An arginine in a strand of the target, a rubredoxin-like domain-containing protein from Bacteroidota, faces the second helix of a 93-residue minibinder. The binder's opening loop and its first and third helices meet other parts of the site.

Target sequence: MVTPHYTEEYYCTKCKESKNRFDVDKTWICPVCGSYVHIRIITEDKDQACIRILPKDLKPDDYILMNRNDQYRQIFAVKELDDKIQLNVEKYGSWRIPKNMYVLKLIGGWYIKKAGGKL

Starting binder: DEDARLSEAQINERVDIIVEQAAARGIDVDPDQLYEMFLNIQSPAEYQKAVDDMIENQAEHSGQDPAEVKRILREIFAENTEEDLRLYREAAQ

Co-folded model of the target and the binder:
Amino acid sequence: MVTPHYTEEYYCTKCKESKNRFDVDKTWICPVCGSYVHIRIITEDKDQACIRILPKDLKPDDYILMNRNDQYRQIFAVKELDDKIQLNVEKYGSWRIPKNMYVLKLIGGWYIKKAGGKL
Amino acid sequence: DEDARLSEAQINERVDIIVEQAAARGIDVDPDQLYEMFLNIQSPAEYQKAVDDMIENQAEHSGQDPAEVKRILREIFAENTEEDLRLYREAAQ
């Protein structure tokens, strides 16, 4: 299999601006207003809006994306361990990740359809 | 202090190489999980812990003998650690 073909686009809904990855990828919040950057996940059969969020801020019933060709998976529990966070994930089991590893959380379908998109 | 972030092209190339090496050894590593691992590493110092955690998760969920999966993945990453760290150190400038 050659390089996976998906594209991410980054947008701040409050500033109504597209963002460059390198401007946002330390914290995944907008450097101007502090809101979560909305991330457009584009694949052959997906055009969806996510945020990247720290695992400690995930909650039961949130939906995450572990693989671009996967269906979204529900989080059943969030447990803090000594140096990790454990997520109990629908049809996957226990996923133990570093506390600083961002996770894609589903927030909806993508809603900006034109160049210069505005909400 | 080192803001060491790889470009998308660098991450995809490293993912492709490692996935291919794992497949040759019978291990089916999720390329998106590797992509997210590399994206989340922001300094050379974070590399080894991120790799270790990814290997543990892969072994637990592989359906194969976890000890054997860990052994193989540790060998593969040992072959790749020098190049991966070189890329992060260069990016840290």
């Amino acid at each position: 299999m050659v390089t996976p073909h998906y594209t991410e686009e980054y947008y701040c809904t409050k500033c109504k601006e597209s963002k460059n990855r390198f401007d946002v990828d330390k914290t995944w919040i907008c450097p101007v207003c502090g809101s979560y950057v909305h991330i457009r996940i584009i694949t052959e059969d997906k055009d969806q809006a996510c945020i990247r969020i720290l695992p400690k801020d995930l909650k039961p019933d949130d939906y995450i994306l572990m693989n671009r060709n996967d269906q979204y998976r529900q989080i059943f529990a969030v447990k803090e361990l000594d140096d990790k966070i454990q997520l109990n994930v629908e049809k996957y089991g226990s996923w133990r990740i570093p506390k600083n590893m961002y996770v894609l959380k589903l927030i909806g379908g993508w809603y900006i359809k034109k160049a210069g998109g505005k909400l | 202090d080192e803001d060491a972030r790889l470009s998308e092209a660098q991450i995809n190339e490293r993912v492709d190489i490692i996935v291919e090496q794992a497949a040759a050894r019978g291990i089916d590593v999720d390329p998106d999980q590797l992509y997210e691992m590399f994206l989340n590493i922001q300094s050379p110092a974070e590399y080894q812990k991120a790799v270790d955690d990814m290997i543990e998760n892969q072994a637990e969920h592989s359906g194969q003998d976890p000890a054997e999966v860990k052994r193989i993945l540790r060998e593969i990453f040992a072959e790749n650690t020098e190049e991966d760290l070189r890329l992060y150190r260069e990016a840290a400038q």

All structures are predicted, and the effect of each edit is judged by computation rather than measured. Each variant is built on and compared with the baseline, the best design so far, which at first is the starting binder. Edited residues always belong to the binder.

What happens when Asp3 to Ala, Glu36 to Leu and Leu39 to Ser replace, respectively, salt bridges to target Lys26 and Arg52 and a leucine lying against target Arg21, Trp28 and Arg52?

The modelled interaction gets much weaker, and the binder can no longer be placed reliably. Losing charge pairs and nonpolar surface together is a plausible cause, but no single edit can be blamed.

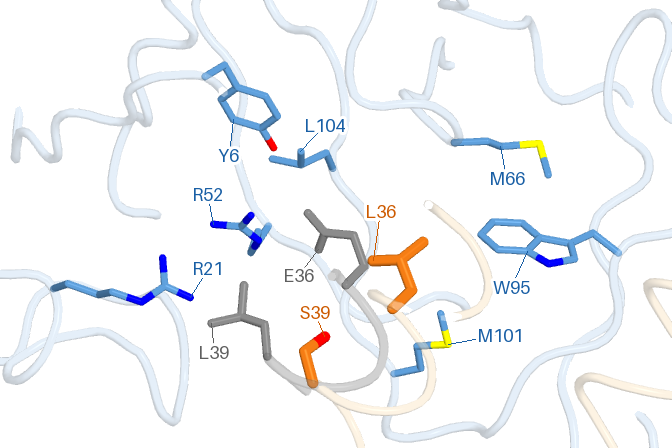
Glu36 to Leu and Leu39 to Ser, with old side chains gray, new ones orange and target residues, including Arg21 and Arg52, blue. The close-ups each come from a single predicted structure, whose polar contacts are dashed; some don't hold up in repeat predictions, and the text doesn't count them.

Binder Arg5 pairs with target Asp25 and touches Phe22 and Lys26, binder Pro31 has no steady partner, and binder Glu36 pairs with target Arg52. How do Arg5 to Ala, Pro31 to Ile and Glu36 to Met fare?

They greatly weaken the modelled interaction, leaving no trustworthy arrangement to inspect. Neither alanine nor methionine can keep a salt bridge, which may explain the loss.

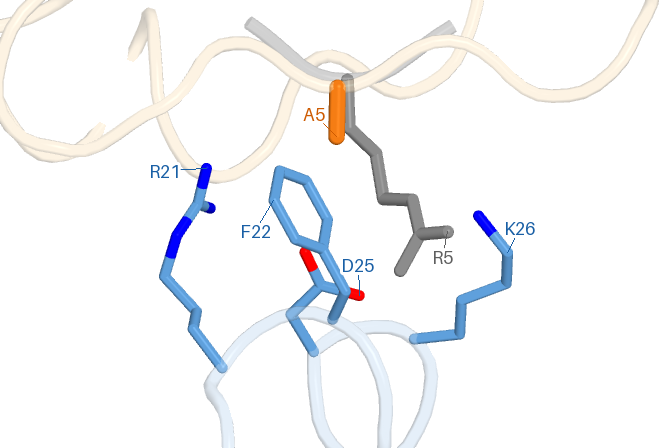
Arg5 to Ala, with target Arg21, Phe22, Asp25 and Lys26.

In helix 3, Glu46 grazes target Asn100, Asn57 meets target Trp95 and the Arg96 backbone, and His61 hydrogen-bonds to target Tyr92 and Ser94. What follows from Glu46 to Met, Asn57 to Ser and His61 to Tyr?

The modelled interaction gets weaker. Met46 and Ser57 find no lasting partner, and Tyr61 only brushes target Tyr92. Serine may be too short, and tyrosine too bulky, to keep the hydrogen bonds along this target strand.

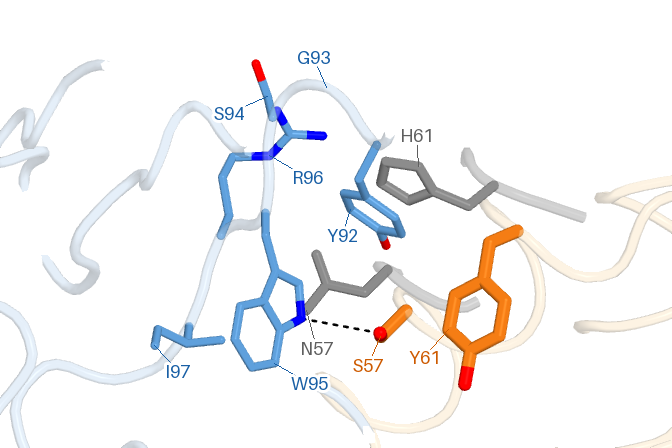
His61 to Tyr and Asn57 to Ser, with target Tyr92, Ser94, Trp95 and Arg96.

Binder Asp32 hydrogen-bonds to target Asn67 and the Arg68 backbone. What if Asp32 to Asn accompanies Glu36 to Arg, at a position near both Glu8 and Arg52 of the target?

The modelled interaction becomes far weaker, with no dependable placement of the binder. Arginine might suit target Glu8, but it probably repels target Arg52. The share due to Asn32 is unknown.

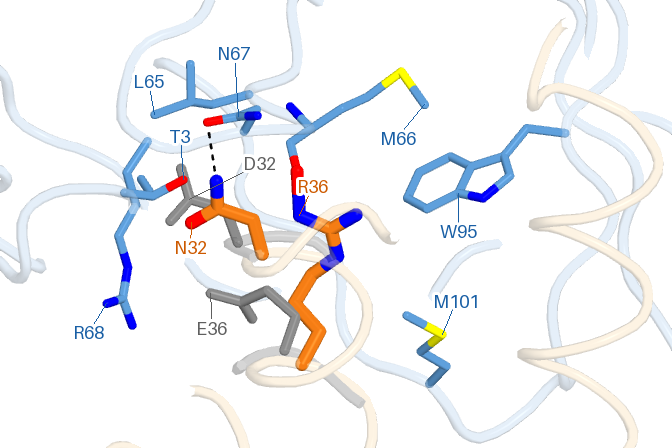
Glu36 to Arg and Asp32 to Asn, with target Met66, Asn67, Arg68 and Trp95.

Binder Glu8 lightly touches target Tyr6 and Arg21, and binder Tyr35 rests on that same tyrosine. How do Glu8 to Gln and Tyr35 to Met behave alongside Glu36 to Arg?

The result is a much weaker modelled interaction and an uncertain structure. Charge reversal beside target Arg52 is a likely contributor, though removing the aromatic ring at position 35 could also matter.

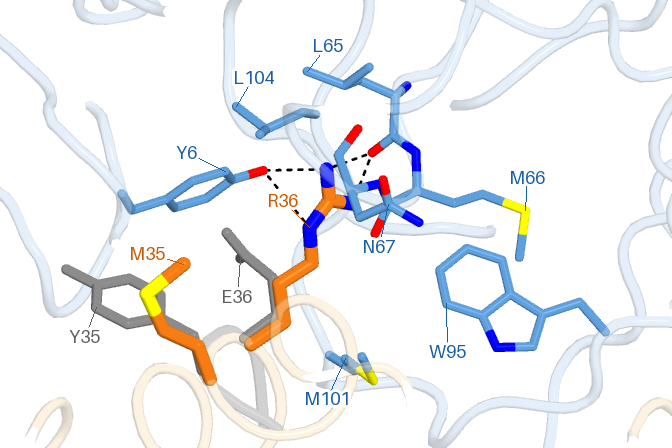
Glu36 to Arg and Tyr35 to Met, with target Tyr6, Met66 and Leu104.

What about Glu36 to Arg with Leu6 to Phe, where the leucine hydrogen-bonds to target Arg21 through its own backbone?

Again the modelled interaction is far weaker, and the binder's position is unresolved. Phenylalanine could in principle make the same backbone bond, so suspicion falls on Arg36, although that edit is not tested alone.

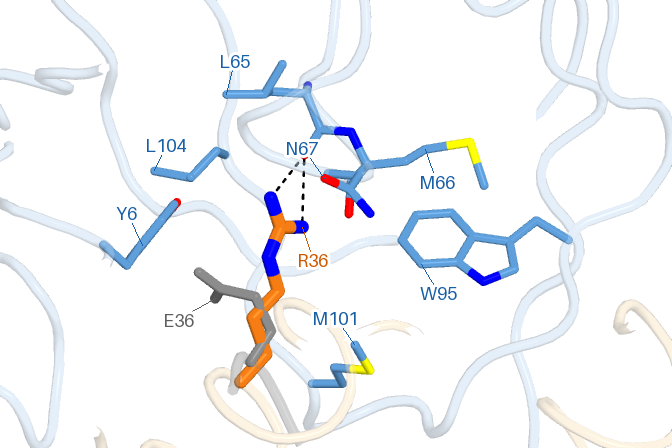
Glu36 to Arg, with target Tyr6, Met66, Met101 and Leu104.

Binder Asp3 pairs with target Lys26, while binder Gln42 hydrogen-bonds to the backbone of target Asp25 and Lys26. What do Asp3 to Glu and Gln42 to Arg do?

The modelled interaction stays about the same, and the edits are not kept. Glu3 preserves the salt bridge and Arg42 the backbone bonds, so each new side chain appears to do its predecessor's job.

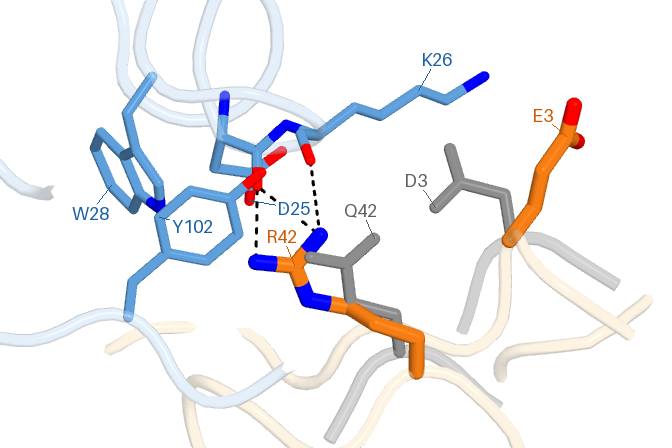
Gln42 to Arg and Asp3 to Glu, with target Asp25, Lys26, Trp28 and Tyr102.

What does Asp3 to Arg do alone, reversing the charge that pairs with target Lys26?

It leaves the modelled interaction essentially unchanged, so the baseline stands. Arg3 still lies against target Lys26 but pairs with neighboring Asp25, while binder Gln42 loses its hold on that lysine and binder Asp32 its bond to target Asn67. With opposite charges side by side, this target loop seems to accommodate either sign.

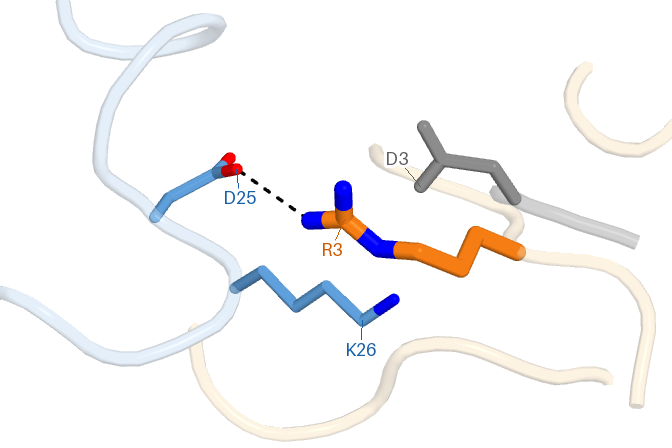
Asp3 to Arg, with target Asp25 and Lys26.

Arg5 to Glu and Glu36 to Lys reverse the charges paired with target Asp25 and Arg52, and Glu46 to Leu alters a faint contact with target Asn100. Where does that leave the design?

The modelled interaction weakens. The binder sits differently, and none of the three new residues keeps a steady contact. Turning two attractive pairs into repulsive ones could account for the move.

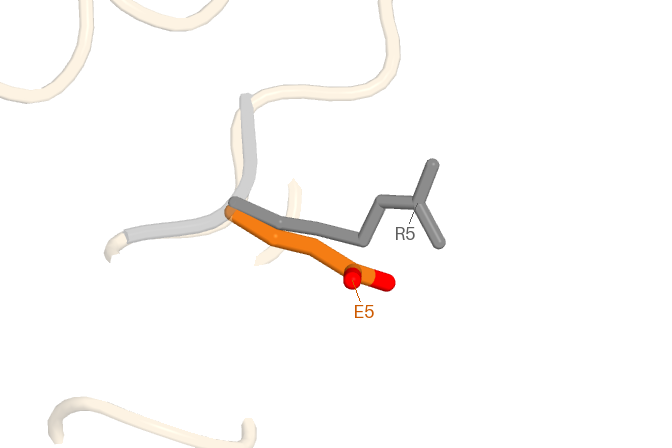
Arg5 to Glu, with the old binder laid onto the new pose and no target residue near enough to draw.

Binder Pro31 has no consistent contact, and binder Lys49 forms a salt bridge with target Asp83. What comes of Pro31 to Ile with Lys49 to Leu?

The modelled interaction gets stronger, and both edits enter the baseline. Ile31 settles against target Thr3, while Leu49 has no steady partner. Elsewhere, binder Asn12 and Glu46 gain hydrogen bonds to target His5 and Asn100, and binder Glu36 gains a salt bridge to target Arg68. The new packing or these indirect gains may be responsible, and neither edit can claim the credit alone.

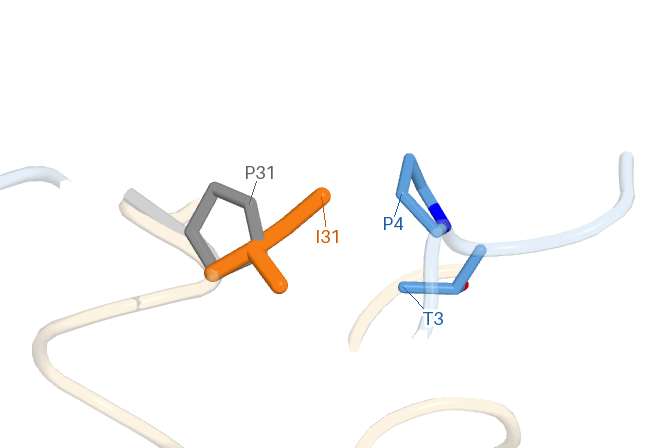
Pro31 to Ile, with target Thr3 and Pro4.

In the loop before helix 2, Asp30 hydrogen-bonds to target Asn67. What is the effect of Asp30 to Asn?

The modelled interaction gets much weaker. Asn30 only skims target Met66 and Asn67, and binder Asn12, Asp32 and Gln33 lose hydrogen bonds to target His5, Asn67 and Met66, respectively. Because the shape hardly changes, the carboxylate's charge or its ability to accept hydrogen bonds probably helps organize this region.

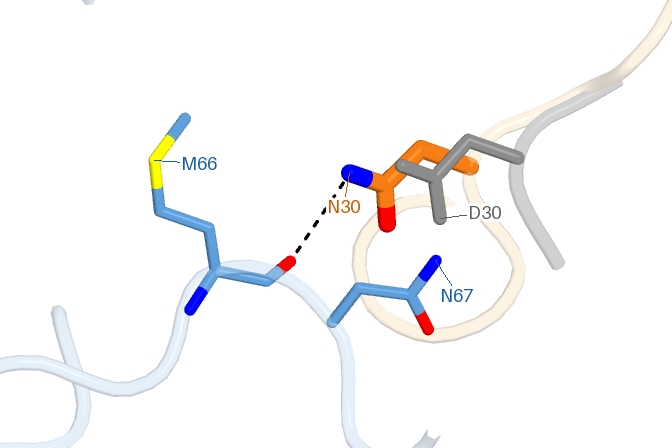
Asp30 to Asn, with target Met66 and Asn67.

And how does Asp30 to Tyr fare, putting an aromatic ring in place of that partner of target Asn67?

It too makes the modelled interaction far weaker. Tyr30 reaches target Tyr92, and binder Asn12 and Asp32 find new contacts, but the hydrogen bonds lost with asparagine vanish here as well. Added packing apparently cannot replace what aspartate provides.

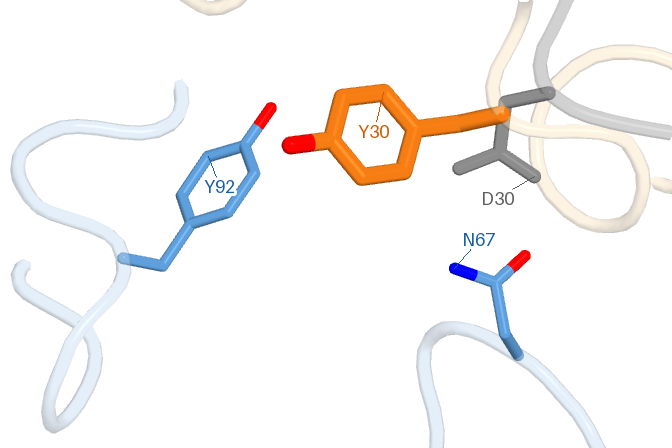
Asp30 to Tyr, with target Asn67 and Tyr92.

Early in helix 2, Asp32 now hydrogen-bonds to target Asn67 and engages both the backbone and the charge of target Arg68. What does Asp32 to Arg bring?

The modelled interaction becomes much stronger, and this variant is the new baseline. Arg32 lies across target Tyr6, Leu65, Met66 and Asn67. Binder Glu8 and Asn12 gain bonds to the backbone of target Glu8 and Tyr6, although binder Arg5 and Asn12 give up some contacts. Arginine's long side chain likely covers a partly nonpolar patch that aspartate cannot span.

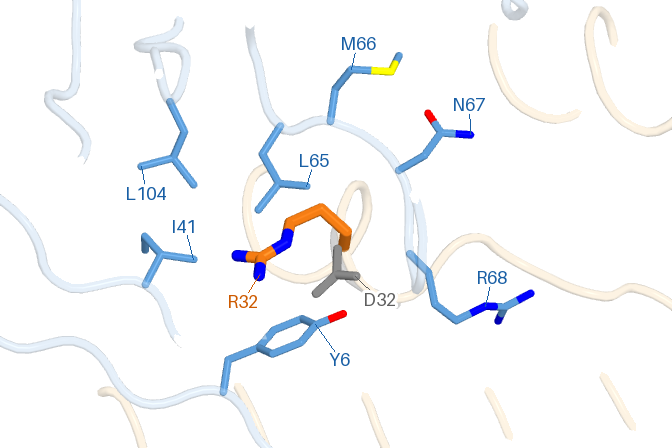
Asp32 to Arg, with target Tyr6, Leu65, Met66, Asn67 and Arg68.

Binder Asp16 hydrogen-bonds to target His5, Ile31 touches target Thr3, Pro4 and Tyr6, and binder Asp53 pairs with target Lys84. What results from Asp16 to Ala, Ile31 to Pro and Asp53 to Leu?

The modelled interaction strengthens, and all three edits are carried forward. Ala16 merely grazes target Thr3, the restored Pro31 meets target Pro4 and Arg68, and Leu53 nestles among target Lys84, Arg96, Ile97 and Pro98. Binder Arg32, Gln33 and Glu46 add hydrogen bonds to target Tyr6, Trp95 and Asn100. Leucine's broad nonpolar contact is a plausible contributor, though it is not isolated, and isoleucine at 31 is evidently dispensable here.

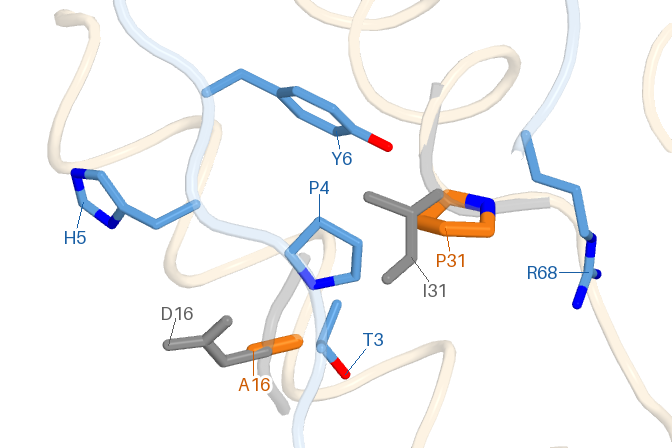
Ile31 to Pro and Asp16 to Ala, with target Thr3, Pro4, His5, Tyr6 and Arg68.

In this baseline, Arg32 touches target Tyr6 and Leu65 through Asn67, and also pairs with target Asp70. How does the design respond to Arg32 to Asp?

The modelled interaction gets weaker, so arginine stays. Asp32 contacts only target Asn67 and Arg68, and despite some gains elsewhere, binder Glu8 and Asn12 lose contacts near the target's amino terminus. This reversal supports the inference that arginine's reach, and perhaps its charge, suits the patch.

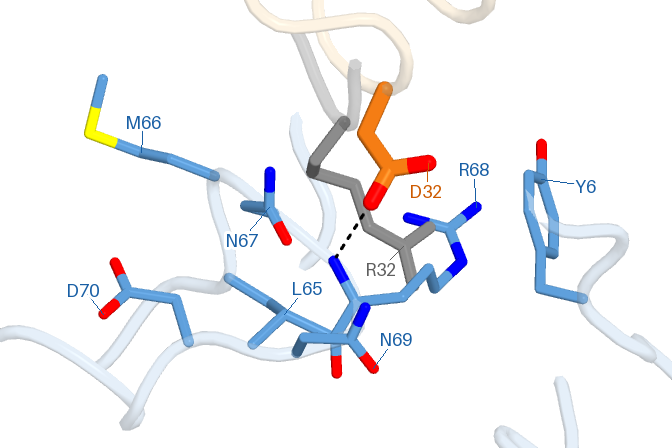
Arg32 to Asp, with target Tyr6, Leu65, Met66, Asn67, Arg68 and Asp70.

Binder Glu8 now touches target Thr7 and the backbone of target Glu8, while binder Asn57 rests on target Trp95 and bonds to the Arg96 backbone. What happens with Glu8 to Asp and Asn57 to Leu?

A much weaker modelled interaction results. Asp8 pairs with target Arg21 instead, and Leu57 lies against target Met101. Leucine's side chain cannot hydrogen-bond to the strand, a likely cost shared with the earlier serine variant, but the shorter acid may also contribute.

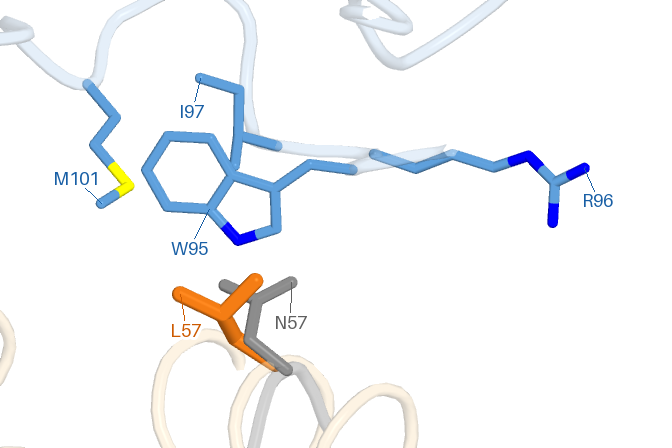
Asn57 to Leu, with the old binder laid onto the new pose, and target Trp95, Arg96, Ile97 and Met101.

Binder Ala23 has no regular partner, Leu39 lies against target Arg21 and Arg52, and binder Asn40 touches target Met101 and bonds to the Tyr102 backbone. What do Ala23 to Met, Leu39 to Phe and Asn40 to Glu produce?

The modelled interaction is far weaker, and the baseline is retained. Met23 stays unengaged, Phe39 adds target Trp28, and Glu40 trades the backbone bond for a salt bridge with target Arg52. The binder shifts, and its Arg5 and Glu8 lose contacts, suggesting that the larger side chains disturb the wider fit.

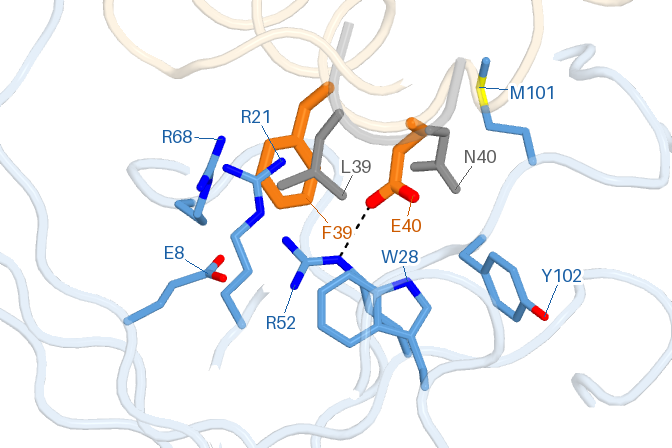
Leu39 to Phe and Asn40 to Glu, with target Arg21, Trp28, Arg52, Met101 and Tyr102.

The best design overall carries Asp16 to Ala, Asp32 to Arg, Lys49 to Leu and Asp53 to Leu, and its modelled interaction is much stronger than that of the starting binder.

Final binder: DEDARLSEAQINERVAIIVEQAAARGIDVDPRQLYEMFLNIQSPAEYQLAVDLMIENQAEHSGQDPAEVKRILREIFAENTEEDLRLYREAAQ

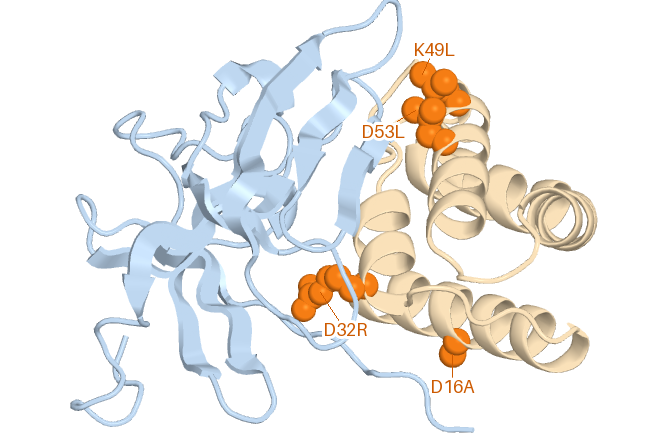
The whole final complex, with the target pale blue, the binder pale orange and side chains that differ from the start as orange spheres.

The predictions most clearly favor arginine at binder position 32, stretched over target Tyr6, Leu65 and Met66 and paired with Asp70, and aspartate at 30, beside target Asn67 and Arg68. Single edits support both choices, and they also show that position 3 tolerates either charge.

Combined edits give less certain guidance. They favor glutamate at 36 for target Arg52, arginine at 5 for target Asp25, and leucines at 49 and 53 near target Pro98. They also favor keeping binder Leu39, along with Asn40, Asn57 and His61, whose polar side chains hydrogen-bond to the target's backbone. The predictions argue against asparagine or tyrosine at 30, nonpolar or positive residues at 36, enlarging 39 and 40 together, and giving up the hydrogen bonds between helix 3 and the target strand.